Mutations in a minibinder against a Capnocytophaga EndoU protein

The target is a bacterial EndoU nuclease domain-containing protein from Capnocytophaga.

Target sequence: MINFYQLWELLPQAGKIEQVLFEITEEITDVNGKTGKLIVKNADKVELLNKKLIQELREKGVKFTEENLEFITKNIDGMIIFLEKGSKTSGLEHIIEGKWNGRIDFQNLFNGKIKEMVDNIYKAIKNEKYIKKTIDSSSRLSYVYKIQTTKGLREFKIAVGSNGYIVTLFPNW

Starting minibinder, the first template: SREERIARLRSDLENISIDFDMRMEYVDGSERNAIRRAGSEEGREAARRKAAAEREAIRRDYAEDNGEYQRRLDRALQ

Modelled complex:
Amino acid sequence: MINFYQLWELLPQAGKIEQVLFEITEEITDVNGKTGKLIVKNADKVELLNKKLIQELREKGVKFTEENLEFITKNIDGMIIFLEKGSKTSGLEHIIEGKWNGRIDFQNLFNGKIKEMVDNIYKAIKNEKYIKKTIDSSSRLSYVYKIQTTKGLREFKIAVGSNGYIVTLFPNW
Amino acid sequence: SREERIARLRSDLENISIDFDMRMEYVDGSERNAIRRAGSEEGREAARRKAAAEREAIRRDYAEDNGEYQRRLDRALQ
Repeated sequence: MINFYQLWELLPQAGKIEQVLFEITEEITDVNGKTGKLIVKNADKVELLNKKLIQELREKGVKFTEENLEFITKNIDGMIIFLEKGSKTSGLEHIIEGKWNGRIDFQNLFNGKIKEMVDNIYKAIKNEKYIKKTIDSSSRLSYVYKIQTTKGLREFKIAVGSNGYIVTLFPNW
Repeated sequence: SREERIARLRSDLENISIDFDMRMEYVDGSERNAIRRAGSEEGREAARRKAAAEREAIRRDYAEDNGEYQRRLDRALQ
């Protein structure tokens, strides 16, 4: 899936491929195992997976799995912040499948809609000023953002790894 | 490669530590809010008991995840 977006960015050598890739249908599986098809127009996918930012991250030597990338963006400080599909320990899977409150908060605040949650996190980081930024004595970075939910605008604390990777996200209570 | 596996395991351990700190901070805030809203000493003590149980679960999860990933790292470094 993500590899098709890489082909679109190889314009001089991919002219025919560019024409074929403009209306890609993507299949998305949420963490509950439900699978849906999403028709992704080139512009929407390119915005979430901005190739210039991906290249900038690579030039900085940051290791990431492009195939697992859900979004990459810059916040108001110019910090590159990105979300991967993740695993048990971090990222989107961890946020949604959290052992003590992740599933309950996700169900309550987003009605189990992974795409809506991901889009709203992306929009908040890209377009809004965080309410609070914390850098602790170990150089661990976190932000508080207001993120749109089905219950209205709510505050979330987002822990970001040293390279911009979103580790986890919790309601800010 | 071995080097890539080691780097990923070190990143996993860092992420486990970051998540632990965040979960503990969330419990602290949740407890403060519950105590402030309580209308009785019984309600405040219930809030403290709930938070203590949540912290214990977080510590147990951390010990399990950190221990497992540390063992994997130790093996990869051999």

All structures and binding effects described here, however plausible, are computed rather than measured.

The first design carries S17E in the binder's first helix, where Ser17 hydrogen-bonds to Arg140 on a target strand. Relative to the template, predicted binding is equivalent. Glu17 only grazes the arginine, so the opposite charges apparently form no useful pair, and the template is retained.

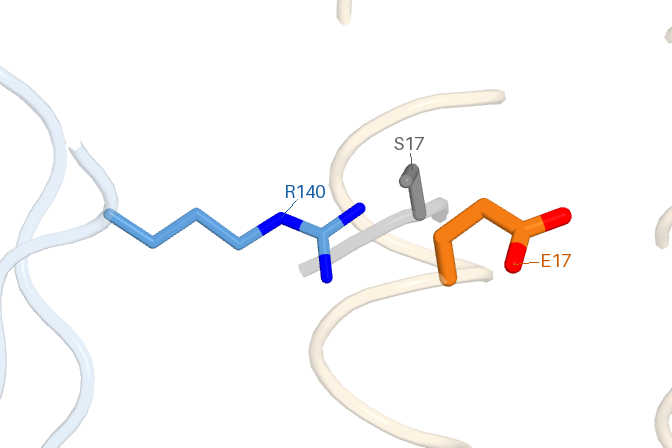
S17E beside target Arg140, with the old side chain gray, the new one orange and target residues blue. Each close-up shows one of several predicted models, with close polar atoms joined by dashes; the text follows the consensus of the predictions, so the two can differ.

Further along that helix, Y26W replaces a tyrosine resting on target Phe170, Pro171 and Trp173. The mutation can be called neutral for predicted binding. The indole keeps the aromatic contacts and hydrogen-bonds to the backbone of target Pro171, seemingly an even exchange.

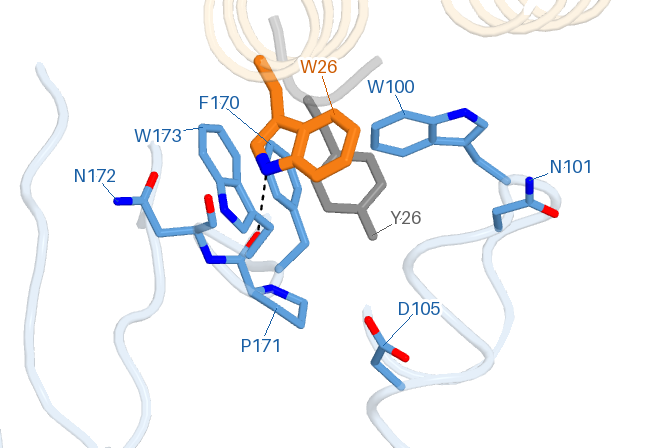
Y26W near target Phe170, Pro171 and Trp173.

D12E and D21E lengthen two first-helix acids: Asp12 grazes target Thr89, and Asp21 forms a salt bridge with target Arg140. Set against the template, the design is about equal in modelled binding. Glu12 hydrogen-bonds to target Ser87, Thr89 and Ser90, and Glu21 keeps the bridge. The gains may be offset because Glu21 nears the like charge of target Asp136 and binder Glu14 loses its own bridge to the arginine.

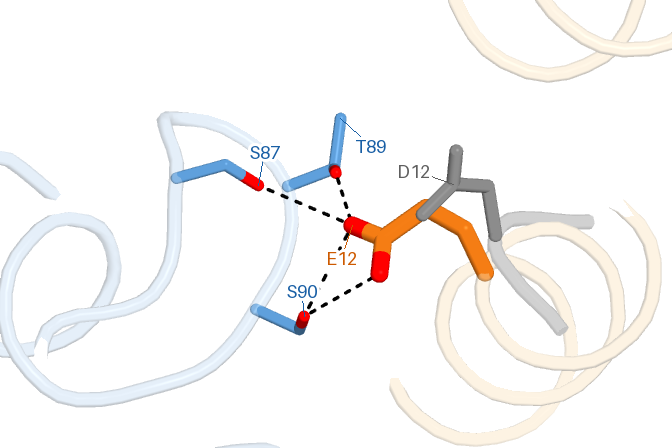
D12E with target Ser87, Thr89 and Ser90.

M22F alters a methionine lying against the target's strands at Lys157, Ala159 and Phe170. With this mutation, the binder is expected to bind about equally well. The ring additionally reaches target Ser142, but binder Glu14 loses its salt bridge and binder Asp19 its hydrogen bond to target Thr168, perhaps cancelling the benefit.

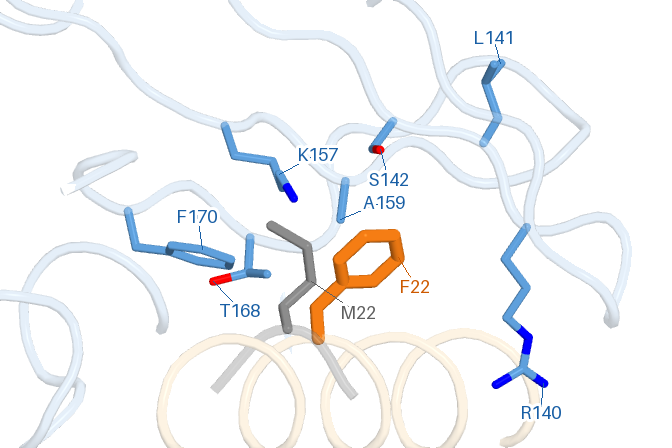
M22F among target Ser142, Lys157, Ala159 and Phe170.

D21Q removes the charge that pairs with target Arg140. It appears inconsequential for predicted binding. Gln21 hydrogen-bonds to the same arginine, suggesting that a neutral polar partner suffices here.

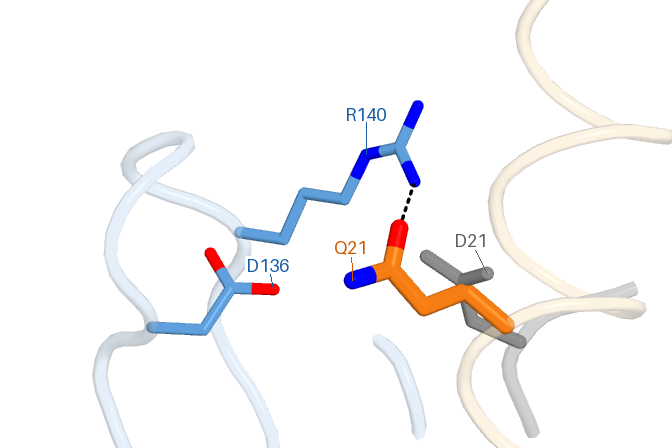
D21Q with target Asp136 and Arg140.

R8Y changes an early first-helix residue that has no stable target contact. In sum, the prediction is a neutral change. Tyr8 only brushes target Lys63 and is probably too peripheral to matter. The starting sequence remains the template.

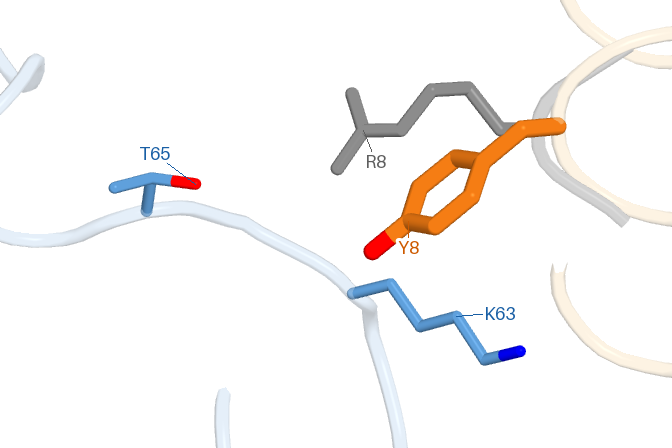
R8Y near target Lys63 and Thr65.

The next design pairs N15H with Y26A. Binder Asn15 hydrogen-bonds to target Ser90 and touches target Val167, while Tyr26 covers target Phe170, Pro171 and Trp173. Predicted binding is better than the template's, and both mutations are carried forward. His15 preserves the asparagine's contacts and adds target Tyr165, whereas Ala26 retains only target Phe170. A ring that both packs and hydrogen-bonds plausibly suits position 15, although neither mutation is tested alone.

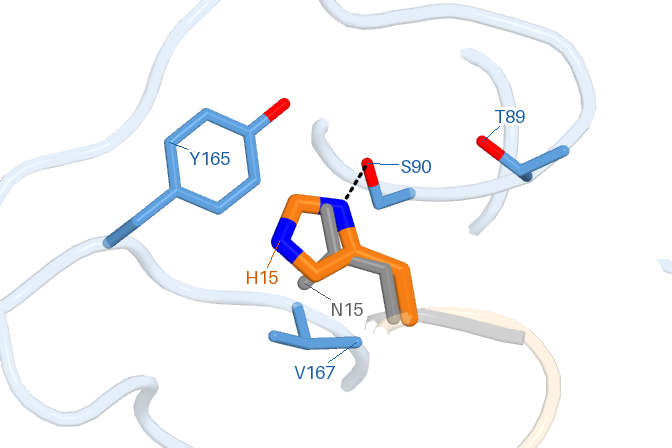
N15H with target Ser90, Tyr165 and Val167.

D19A, D21E, N33F and Y69M come together. Binder Asp19 hydrogen-bonds to target His94 and Thr168, Asp21 pairs with target Arg140, Asn33 grazes target Trp173, and second-helix Tyr69 rests on target Thr89. The combination is a heavy loser in predicted binding and is discarded. The binder cannot be placed reliably, so its new contacts are unknown. Losing the Asp19 hydrogen bonds is a plausible but unisolated cause.

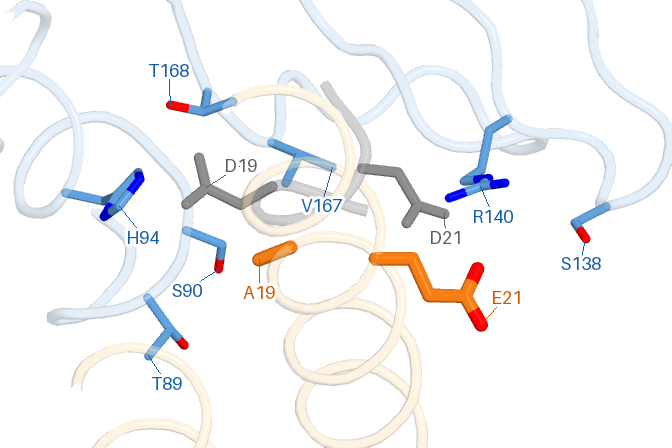
D19A and D21E with target His94, Arg140 and Thr168.

E25Q neutralizes a first-helix glutamate that, in this template, scarcely reaches target Lys157. Compared with the template, its computed binding is essentially indistinguishable, and it is not kept. Gln25 merely skims target Asp136 and Lys157, so the charge probably contributes little here.

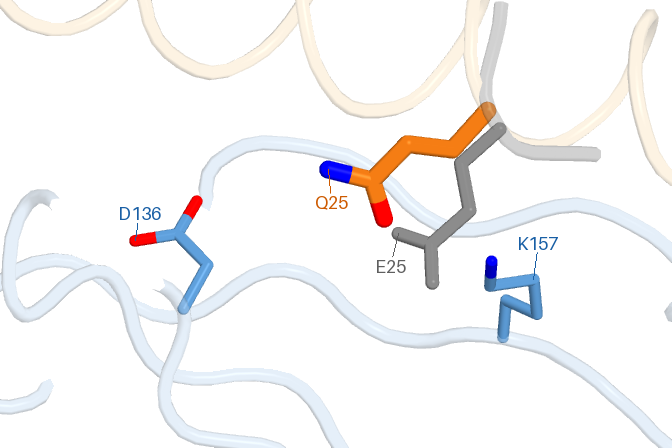
E25Q near target Asp136 and Lys157.

Another design combines E14D, R23A, S30F and E54D. In the first helix, Glu14 pairs with target Arg140, Arg23 lies on target Phe170 and Ser30 grazes target Trp173; in the second, Glu54 has no stable contact. With these mutations the binder is expected to bind better, and all four enter the template. Phe30 meets target Trp100, Gly102 and Trp173, Ala23 and Asp54 also touch target Trp100, and Asp14 only brushes its arginine. Binder Asp19 gains a salt bridge with target Arg103. The smaller residue at 23 may permit that pairing while the phenylalanine buries nonpolar surface, but this design cannot apportion the credit.

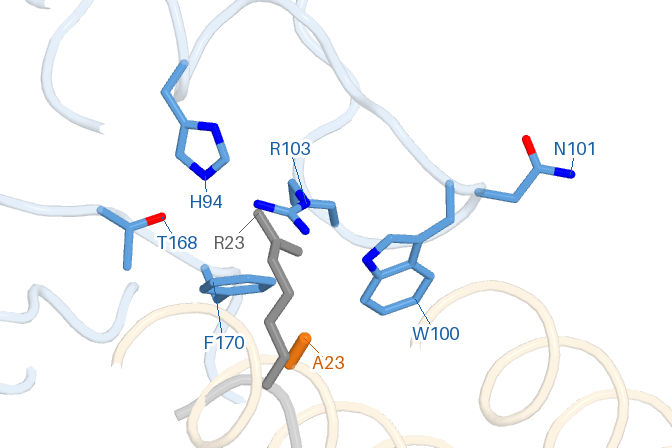
R23A among target Trp100, Arg103 and Phe170.

D21H and V27I alter the aspartate paired with target Arg140 and a first-helix valine touching target Trp100. The pair appears detrimental to predicted binding and is dropped. His21 trades the salt bridge for a hydrogen bond and packing, and Ile27 keeps the tryptophan contact. Binder Asp19 loses target Arg103 and Asp54 loses target Trp100, so the cost may be partly indirect.

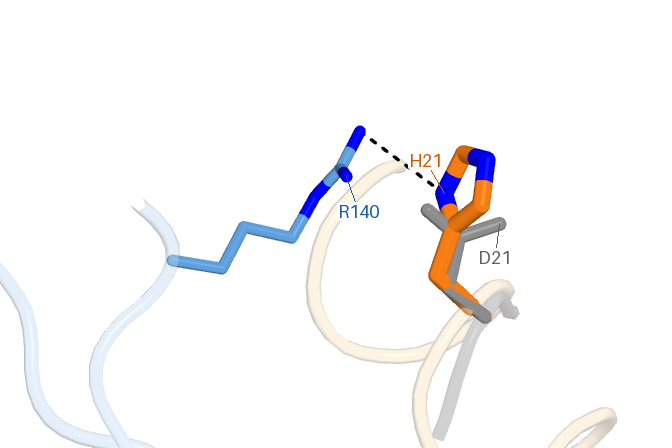
D21H beside target Arg140.

N33V, late in the first helix, replaces an asparagine now hydrogen-bonded to the backbone of target Trp173. Overall it is a predicted improvement and gives the new template. Val33 settles against Leu10 on a target helix, and binder Asp54 gains target Asn101, while binder residues 23, 27 and 30 leave target Trp100. Nonpolar contact with the leucine seems to outweigh what is surrendered.

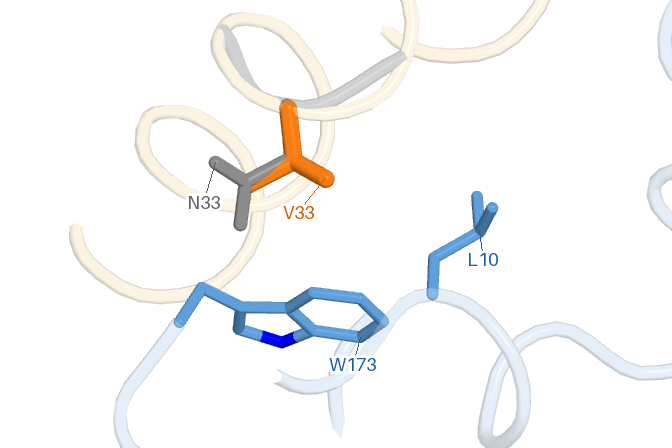
N33V with target Leu10 and Trp173, the old binder laid onto the new pose.

A23R restores arginine where alanine touches target Phe170. Relative to the template, predicted binding is far worse, so alanine stays. Arg23 reaches target Trp100 and the backbone of target Lys99, but the binder shifts, and its Asp19 loses target Arg103 and Phe170. The long side chain probably prevents the close seating that alanine allows.

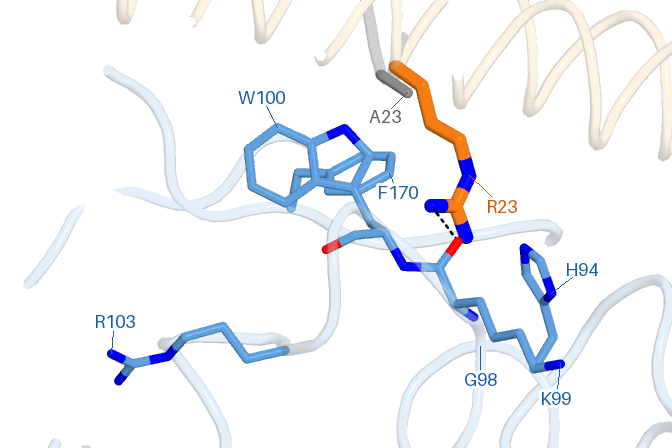
A23R among target Lys99, Trp100, Arg103 and Phe170.

S17E and K50Q change the serine hydrogen-bonded to target Arg140 and a second-helix lysine lying on target Phe4. This design counts as a loss in modelled binding and is set aside. Glu17 now forms a salt bridge with the arginine, but Gln50 makes no lasting contact. Since S17E alone is neutral in the starting template, the lost lysine packing is the likelier, though unproven, cause.

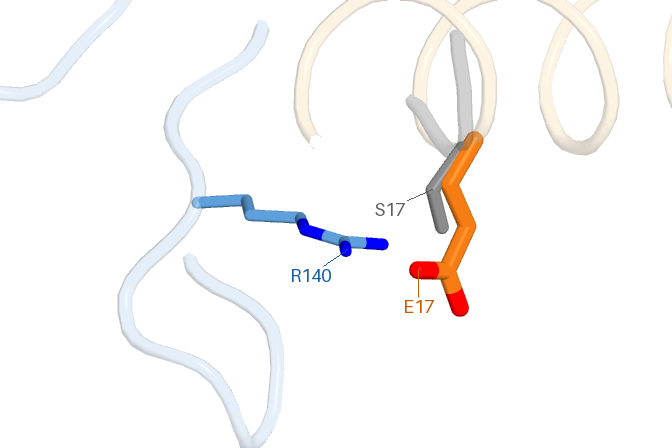
S17E beside target Arg140.

H15M, I16Q, D21Y and V33I span the first helix. His15 contacts target Ser90, Tyr165 and Val167, while Ile16, Asp21 and Val33 meet target Thr89, Arg140 and Leu10, respectively. Set against the template, the design is greatly inferior in computed binding. The binder moves: Met15 loses the serine, Ile33 turns to target Trp173, and neither Tyr21 nor Asp14 forms a salt bridge with the arginine, although Gln16 still touches the threonine. Any of these changes could contribute.

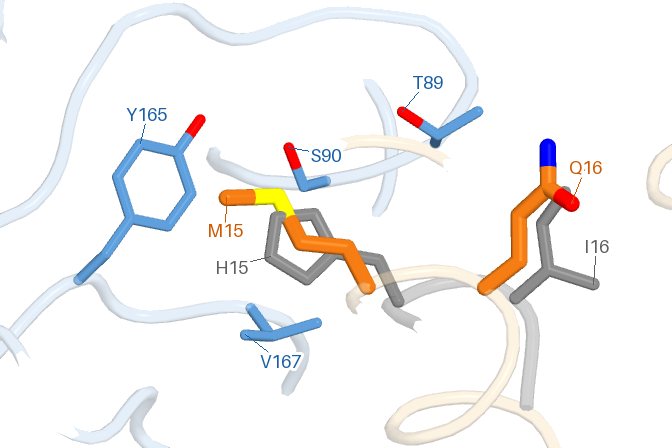
H15M and I16Q with target Thr89, Ser90, Tyr165 and Val167.

S17E is next joined with A23R, at positions contacting target Arg140 and Phe170. If both are made, the binder is expected to bind far worse. Glu17 hardly reaches its partner and Arg23 stays on the phenylalanine, but the pose moves and binder Asp19 again loses target Arg103. The resemblance to A23R alone points to that mutation.

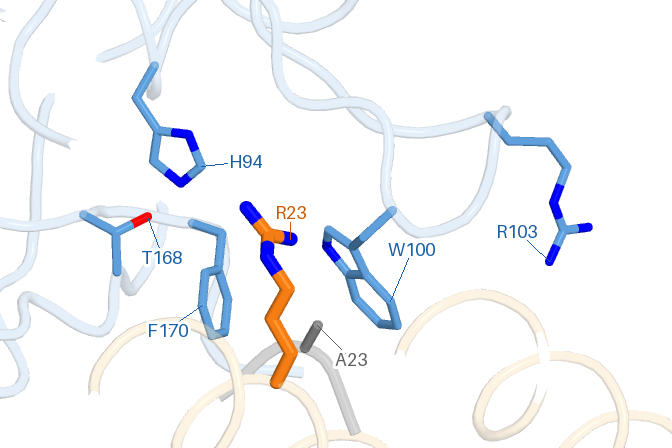
A23R with target His94, Arg103 and Phe170.

R75E reverses a charge late in the second helix, where the arginine has no stable target contact. It appears immaterial to predicted binding and is not adopted. Glu75 likewise finds no partner, presumably because it lies outside the interface.

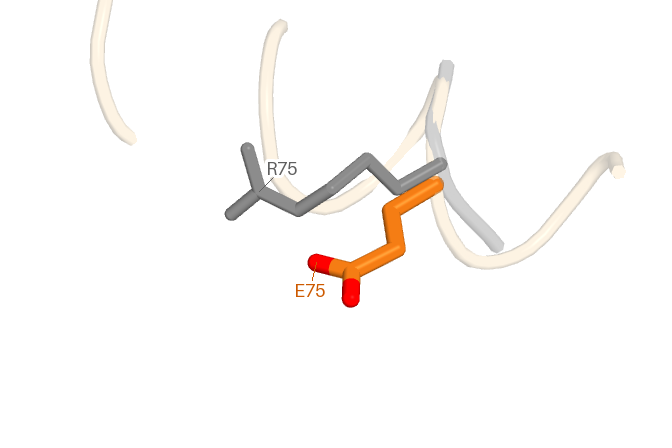
R75E, with no target residue close enough to be drawn.

D14Y, R32H, R37M and A57G are introduced together. In the template, Asp14 forms a salt bridge with target Arg140, Arg32 has no stable contact, Arg37 touches target Leu10 and hydrogen-bonds to the backbone of target Glu9, and Ala57 grazes target Asn101. The predicted result is a large setback. No reliable pose emerges, so new contacts cannot explain it. Lost polar interactions at 14 and 37, or a glycine destabilizing the second helix, are possible causes.

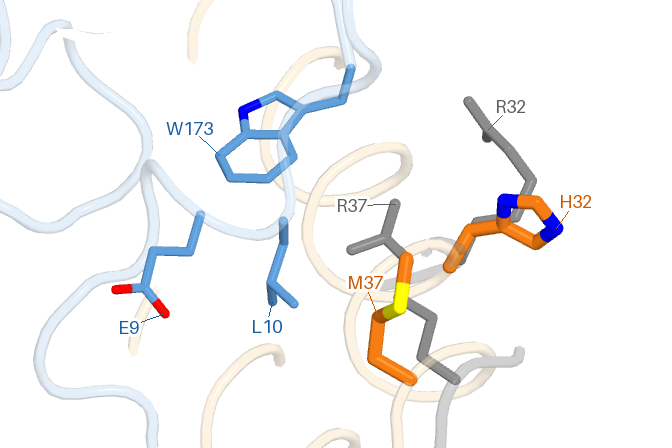
R37M and R32H near target Glu9, Leu10 and Trp173, the variant laid onto the earlier design's pose.

The best design is thus the template established by N33V, carrying E14D, N15H, R23A, Y26A, S30F, N33V and E54D. It is predicted to bind far better than the starting minibinder, and its interface is modelled with confidence.

Final sequence: SREERIARLRSDLDHISIDFDMAMEAVDGFERVAIRRAGSEEGREAARRKAAADREAIRRDYAEDNGEYQRRLDRALQ

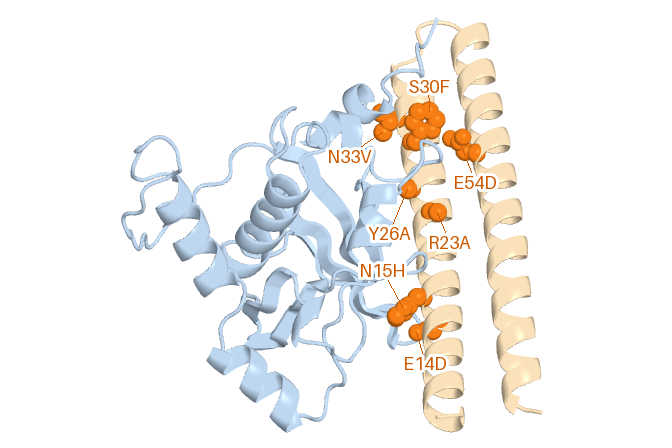
The final complex, with the target pale blue, the binder pale orange and side chains that differ from the start as orange spheres.

The predictions favor an interface carried mainly by the binder's first helix. Its polar section offers Asp14, Ser17 and Asp21 to target Arg140, a hydrogen-bonding ring at 15 to target Ser90 and Tyr165, and Asp19 to target His94, Thr168 and Arg103. Nonpolar Ile18 and Met22 cover the target's strands, with small residues at 23 and 26 over target Phe170. Further on, Phe30 lies against target Phe4, Leu7, Leu10 and Trp173, and Val33, the one gain isolated to a single mutation, joins it at that same Leu10. Binder Arg37, Lys50, Asp54 and Asp61 supply further contacts.

The predictions most clearly disfavor arginine at 23 in the final template. With less certainty, since the mutations come in groups, they also disfavor rings at 21 and the removal of Asp19, Arg37 or Lys50. Larger aromatics at 22 and 26, and changes at the outlying positions 8 and 75, bring no predicted gain.